Interviewer: Our target is a YozE SAM-like domain-containing protein from Sphingomonadaceae: MQTEDQYVETRPAFGAWLLKQRDRGDWVEGIADAARADRTFPRDGDTEAVRKRLREMGADGDAFAALEDAELDWMSY

The starting design is a 79-residue minibinder: SLRRRGRRIKRYVEAGDFAAARAEILPLKDDPSAETIRVIKDATRPMSSAGGGSPQKAFRMLVIEEILQPLVLARLAAQ

Computed backbone of the complex, before any changes:
């Protein structure tokens, strides 16, 4: 039994969650900043949609490693 | 204490002594409490300004794959 207001324990979509990541001081901040600047970023996308978009943008290995770190944080939301 | 262990891990990571950092993390491997997960995350976090391929980033990936992912999954399974 869940209320729809305060105690709903659903995670936001990964893309939406990533867009809200600010002032972290870690490597996730960099991919979050890039996502906010990307007009075609899949803001309601799942992890695969976001990974696909990073590939399209030519992201490097550090960006994909930071994405795994972000996914871990999102999973424990 | 767990906080003191977290500070030791962070110092080892900053110094590049990853064997010592790992040795301090391993006793926490079976404790999926929120505090333990947070301590490990905070202690091994790579800086946003670090260049590509830094040893701290490589160590963070090892910690994610070997320690943090199993802990987070164990915590979710207990809910």
């Amino acid at each position: 039994m869940q209320t729809e207001d305060q105690y709903v324990e659903t995670r936001p979509a990964f893309g939406a969650w990533l867009l809200k990541q600010r002032d972290r001081g870690d490597w996730v901040e960099g991919i979050a900043d890039a996502a906010r600047a990307d007009r075609t970023f899949p803001r309601d996308g799942d992890t695969e949609a976001v990974r696909k978009r990073l590939r399209e943008m030519g992201a490097d290995g550090d960006a994909f490693a930071a994405l795994e770190d972000a996914e871990l944080d999102w999973m424990s939301y | 204490s767990l906080r003191r262990r977290g500070r030791r891990i962070k110092r080892y990571v900053e110094a590049g002594d990853f064997a010592a950092a790992r040795a301090e993390i391993l006793p926490l491997k079976d404790d999926p409490s929120a505090e333990t997960i947070r301590v490990i995350k905070d202690a091994t976090r790579p800086m946003s300004s670090a260049g590509g391929g830094s040893p701290q980033k490589a160590f963070r990936m090892l910690v994610i794959e070997e320690i943090l992912q199993p802990l987070v999954l164990a915590r979710l399974a207990a809910q």

How does it sit?

Designer: Its fourth helix lies against the target's Trp27, Ala65, Leu72 and Met75, while a loop runs along the target's Gly25 to Trp27. The binder's Lys41, Lys57 and Arg60 form salt bridges with the target's Asp73, Asp62 and Asp69, respectively. All structures and binding outcomes here are computed, not measured.

Interviewer: How does a variant with leucine in place of Met47 and tyrosine in place of Ile64 compare with the start?

Designer: It falls short in predicted affinity, so the start stays. The binder's Met47 only grazes the target, while Ile64 rests against the target's Asp69 and Leu72. The variant has no reliable placement. Tyrosine may be too bulky, but this pair cannot separate the causes.

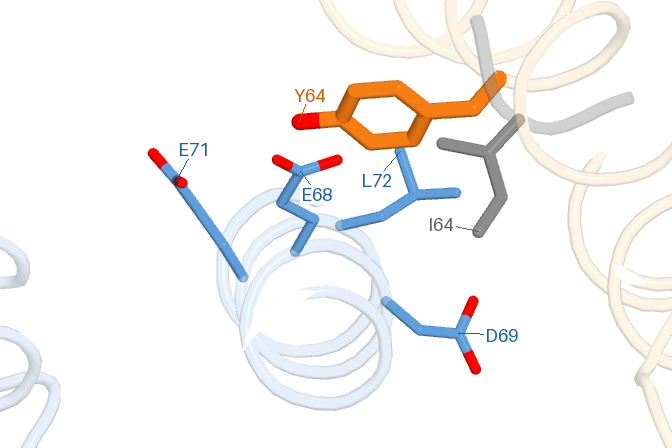
Tyrosine (orange) in place of Ile64 (gray), with the target's Asp69 and Leu72 among the blue residues. In every panel, a dashed line is a polar contact in that particular model; the description keeps to bonds found in a majority of the models.

Interviewer: Weaker or stronger: arginine in place of Ser48, with lysine in place of Gln69?

Designer: Stronger, as modelled, and both are kept. Loop position 48 retains its backbone hydrogen bond to the target's Gly25 and adds salt bridges to Glu29 and Asp33. On helix 4, Lys69 pairs with the target's Glu68. Either positive charge could help against this acidic surface.

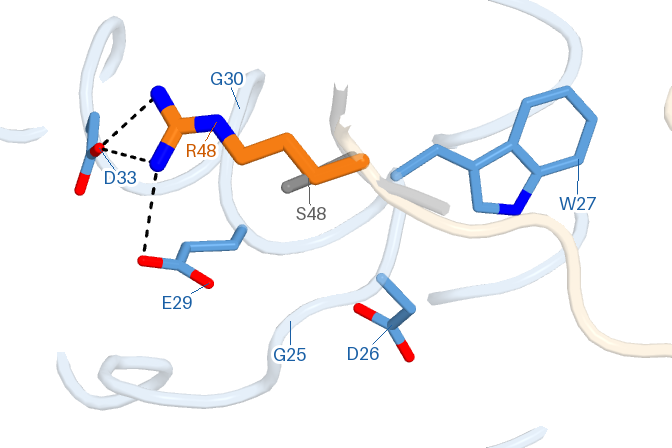
Arginine in place of Ser48, with the target's Gly25, Glu29 and Asp33.

Interviewer: Take glutamine in place of both Lys41 and Arg45, proline in place of Arg48 and arginine in place of Lys69. Is the effect positive, negative or null?

Designer: Negative for predicted affinity, so none is kept. Binder positions 41, 45 and 48 lose their salt bridges, and proline, lacking an amide hydrogen, gives up the backbone bond to the target's Gly25. Arg69 still pairs with the target's Glu68.

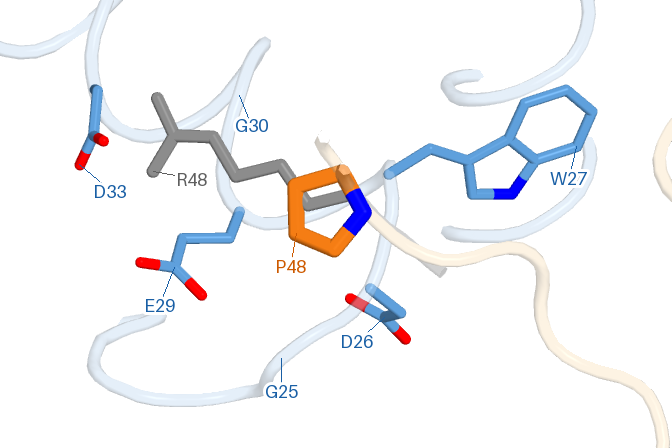
Proline in place of Arg48, with the target's Gly25, Glu29 and Asp33.

Interviewer: What is the net effect of arginine in place of Glu65?

Designer: A predicted gain in binding, and it carries forward. The glutamate on helix 4 sits near the target's Glu68, so arginine probably helps by replacing repulsion with a salt bridge.

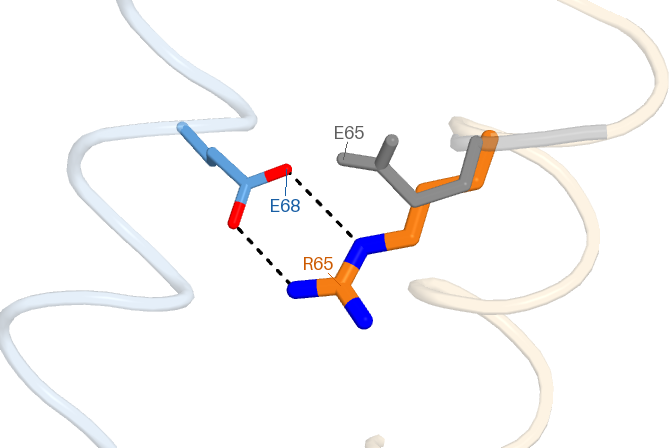
Arginine in place of Glu65, with the target's Glu68.

Interviewer: How does tyrosine in place of Arg60 compare with the best design so far?

Designer: It falls far short in the prediction and is dropped. This helix 4 position trades its salt bridge with the target's Asp69 for a hydrogen bond and packing. The binder shifts, and its Lys41 loses contact with the target's Leu72 and Ser76, suggesting that Arg60 anchors the arrangement.

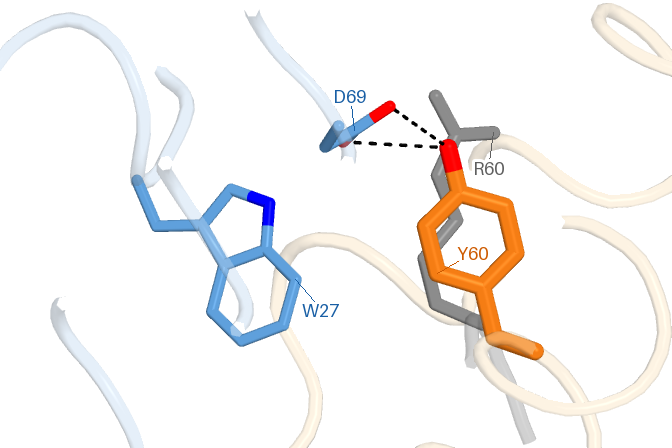
Tyrosine in place of Arg60, with the target's Trp27 and Asp69.

Interviewer: Weaker or stronger: alanine in place of Arg38, leucine in place of both Lys41 and Met61, and histidine in place of Pro46?

Designer: Much weaker, by prediction, so all are set aside. Beforehand, the binder's Pro46 and Met61 touch the target's Trp27, and its Arg38 has no stable partner. Afterwards, no dependable complex emerges. Removing the charge that pairs with the target's Asp73 is one possible cause.

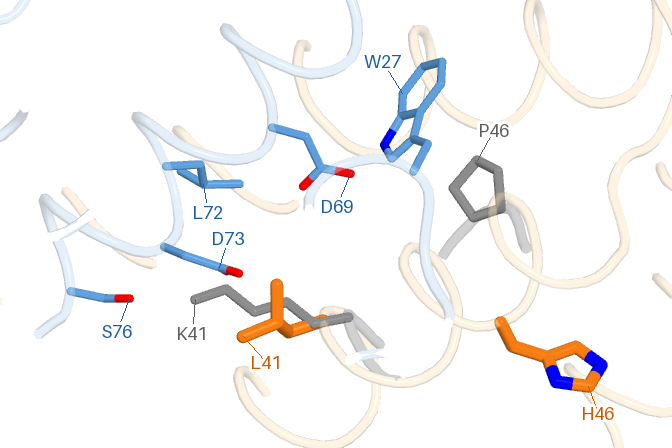
Leucine in place of Lys41 and histidine in place of Pro46, overlaid on the earlier pose, with the target's Trp27 and Asp73.

Interviewer: Is leucine in place of Arg48, with alanine in place of Ile64, positive, negative or null?

Designer: Negative for computed affinity, and neither stays. Leucine holds the backbone bond but loses the bridges to the target's Glu29 and Asp33. Alanine hardly reaches the target's Asp69 and Leu72. Either loss could matter.

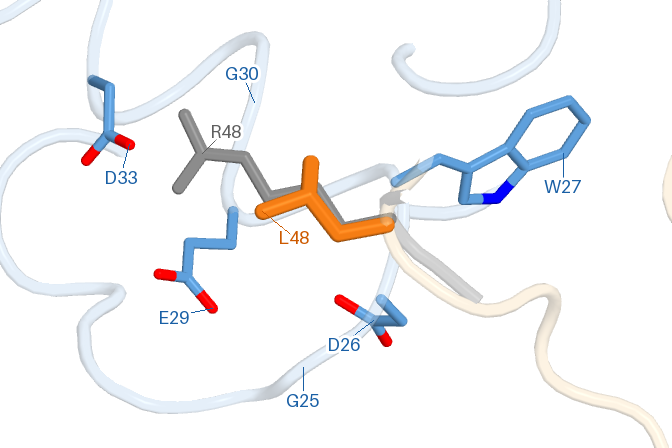
Leucine in place of Arg48, with the target's Gly25, Glu29 and Asp33.

Interviewer: What is the net effect of valine in place of Lys57?

Designer: An expected loss in binding, so lysine stays on helix 4. Valine still touches the target's Trp27 but cannot form the salt bridge with Asp62. A new backbone hydrogen bond from the binder's Gly52 to that aspartate apparently cannot compensate.

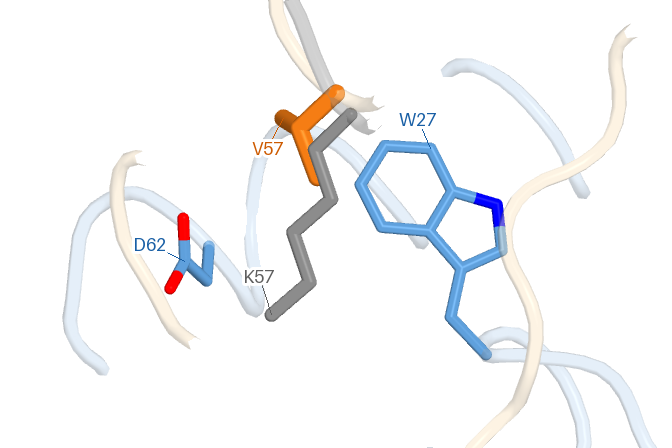
Valine in place of Lys57, with the target's Trp27 and Asp62.

Interviewer: How does leucine in place of Met61 compare on its own?

Designer: It is predicted to outperform the best design so far, and is kept. On helix 4, leucine still meets the target's Ala65 and Glu68, but leaves Trp27, which the binder's Arg60 now touches. That may be a better fit. It also shows that a losing group can hide a useful change.

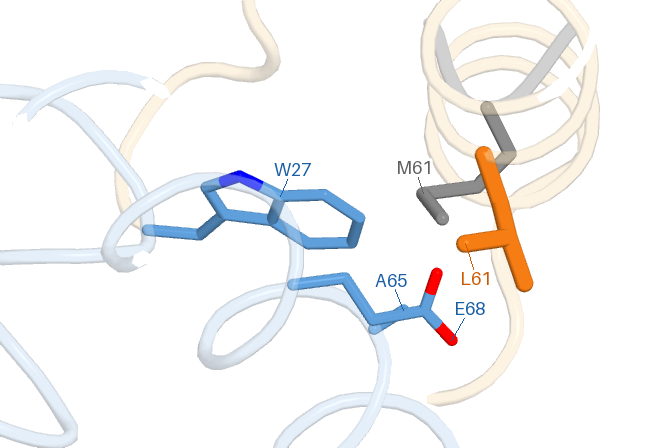
Leucine in place of Met61, with the target's Trp27, Ala65 and Glu68.

Interviewer: Weaker or stronger: tyrosine in place of Arg48, with arginine in place of Leu76?

Designer: Far weaker in the model, so both are dropped. Tyrosine hydrogen-bonds to the target's Asp33 but forfeits the salt bridges. Binder position 76, formerly brushing the target's Met75, now brings positive charge near the target's Arg11. Both changes plausibly hurt.

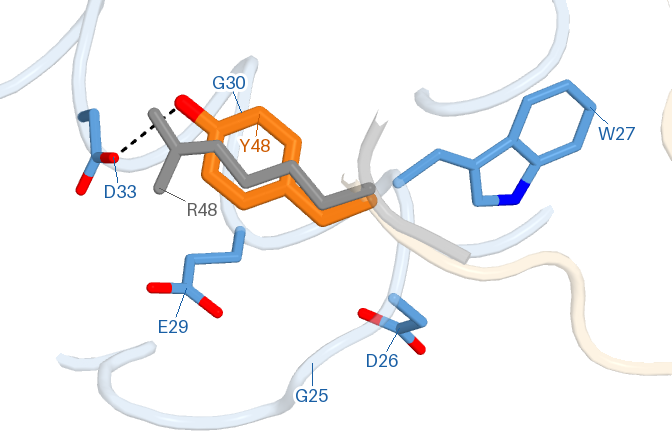
Tyrosine in place of Arg48, with the target's Glu29, Gly30 and Asp33.

Interviewer: Is methionine in place of Lys57 positive, negative or null?

Designer: Strongly negative for predicted binding, so lysine remains. Methionine lies against the target's Trp27 and Asp62 without a salt bridge. As with valine, the missing charge seems responsible, though the contacts don't settle why this loss is larger.

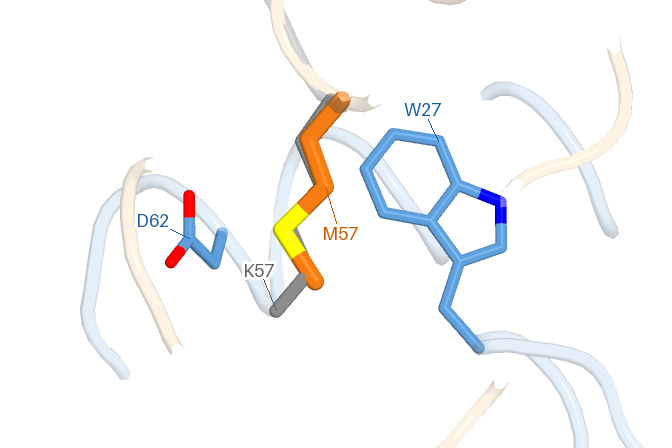
Methionine in place of Lys57, with the target's Trp27 and Asp62.

Interviewer: What is the net effect of glutamate in place of Arg4, alanine in place of Pro46, proline in place of Gly52 and threonine in place of Glu66?

Designer: A computed gain in binding, and all four carry forward. In the loop, Ala46 preserves the backbone bond and packing with the target's Trp27, while position 52 still only skims the target's Asp62. Binder positions 4 and 66 make no lasting contact either way. The binder's Met47 now settles against the target's Gly25, but no single change can take the credit.

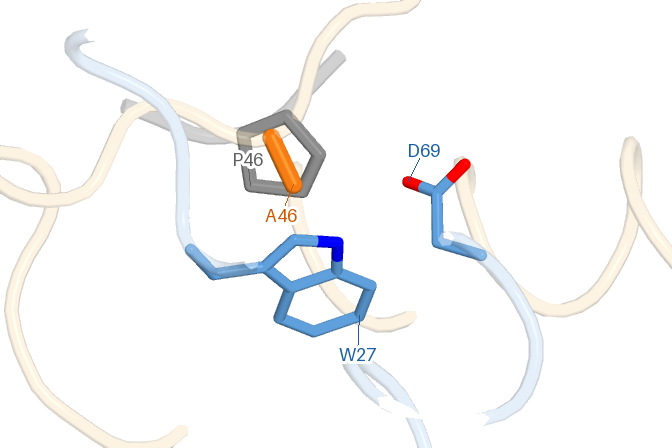
Alanine in place of Pro46, with the target's Trp27 and Asp69.

Interviewer: How does a variant compare that has tryptophan in place of Arg22, glutamate in place of Leu26, tyrosine in place of Arg60 and lysine in place of Arg65?

Designer: Its predicted affinity falls far short, and it is discarded. The helix 2 positions, 22 and 26, stay out of the interface. Positions 60 and 65 lose their bridges to the target's Asp69 and Glu68, and the binder's Ala46 leaves the target's Trp27. Tyrosine is the likeliest cause, given its result alone.

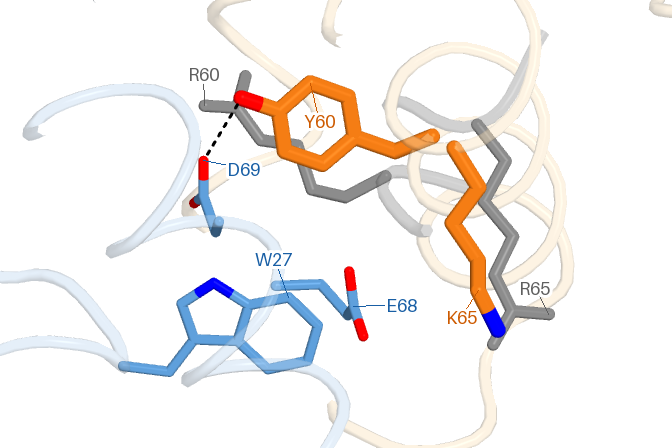
Tyrosine in place of Arg60 and lysine in place of Arg65, with the target's Trp27, Glu68 and Asp69.

Interviewer: Weaker or stronger: leucine in place of Val72?

Designer: Neither: predicted binding is about the same, so valine stays on helix 4. Both side chains cover the target's Leu72 and Met75. The longer one also reaches the target's Ser76, without evident benefit.

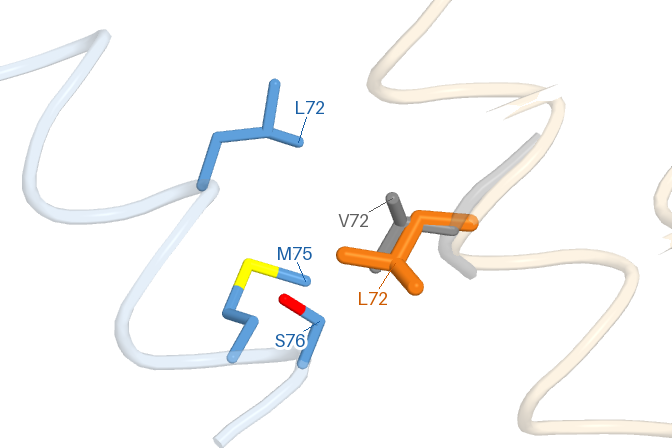
Leucine in place of Val72, with the target's Leu72, Met75 and Ser76.

Interviewer: Consider tyrosine in place of Lys41, threonine in place of Ser49, alanine in place of Val72 and proline in place of Leu73. Positive, negative or null?

Designer: Strongly negative, as computed, and none is kept. The variant cannot be placed with confidence. Ser49 has no regular partner, but the other changes remove the lysine paired with the target's Asp73 and alter side chains covering its Met75. Proline may also disrupt helix 4.

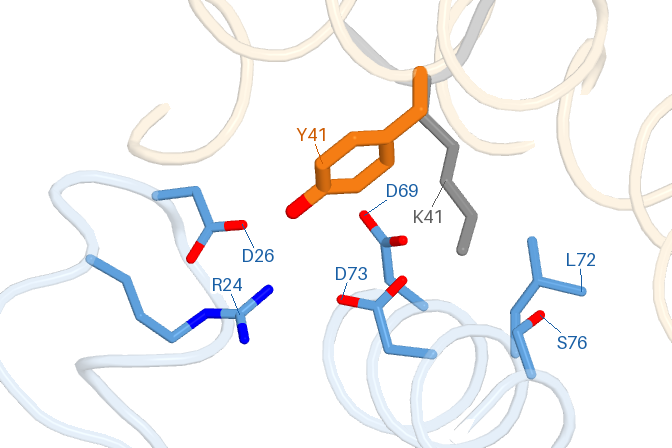
Tyrosine in place of Lys41, overlaid on the earlier pose, with the target's Leu72, Asp73 and Ser76.

Interviewer: What is the net effect of leucine in place of Met47 alone?

Designer: A large predicted loss in binding, so methionine stays. It touches the target's Gly25, whereas leucine yields no trustworthy pose. That modest contact hardly explains the result, so perhaps methionine supports the loop's shape. The earlier loss that included this change therefore cannot be pinned on the binder's Tyr64.

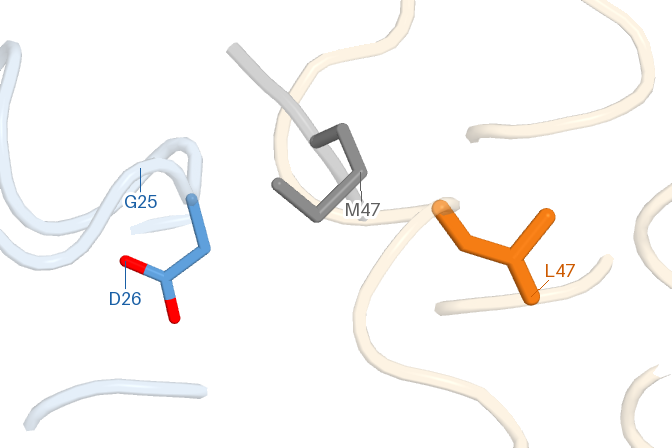
Leucine in place of Met47, overlaid on the earlier pose, with the target's Gly25 and Asp26.

Interviewer: Which design is best overall?

Designer: The one carrying Glu4, Ala46, Arg48, Pro52, Leu61, Arg65, Thr66 and Lys69: SLRERGRRIKRYVEAGDFAAARAEILPLKDDPSAETIRVIKDATRAMRSAGPGSPQKAFRLLVIRTILKPLVLARLAAQ

Its interface is confidently modelled, and its predicted binding is far better than the start's.

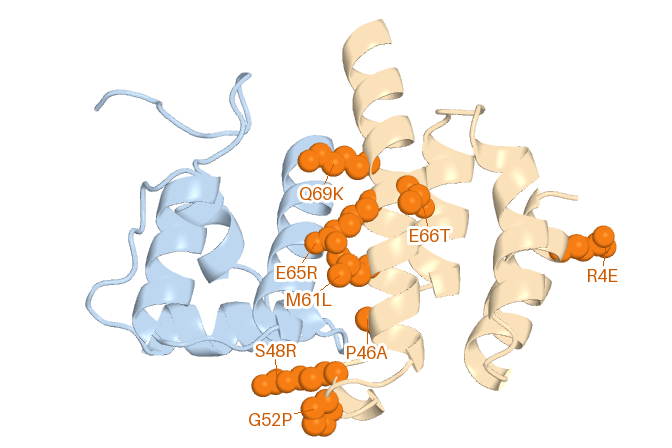
The final complex, with the target pale blue, the binder pale orange and side chains that differ from the start as orange spheres.

Interviewer: What does this target want from a binder?

Designer: The predictions favor positive side chains facing its acidic ones. The binder's Lys57, Arg60 and Arg65 pair with the target's Asp62, Asp69 and Glu68, and single changes support each. Combined changes also point to Arg48 for the target's Glu29 and Asp33, and Lys41 for its Asp73.

They also favor aliphatic side chains along helix 4: Leu61 against the target's Ala65, and Ile64, Leu68, Val72 and Leu73 over the target's Leu72 and Met75. The binder's loop does best with Met47 retained and backbone bonds from positions 46 and 48 to the target's Trp27 and Gly25. The predictions argue against an acidic residue facing the target's Glu68, leucine at binder position 47, and trading salt bridges for neutral packing.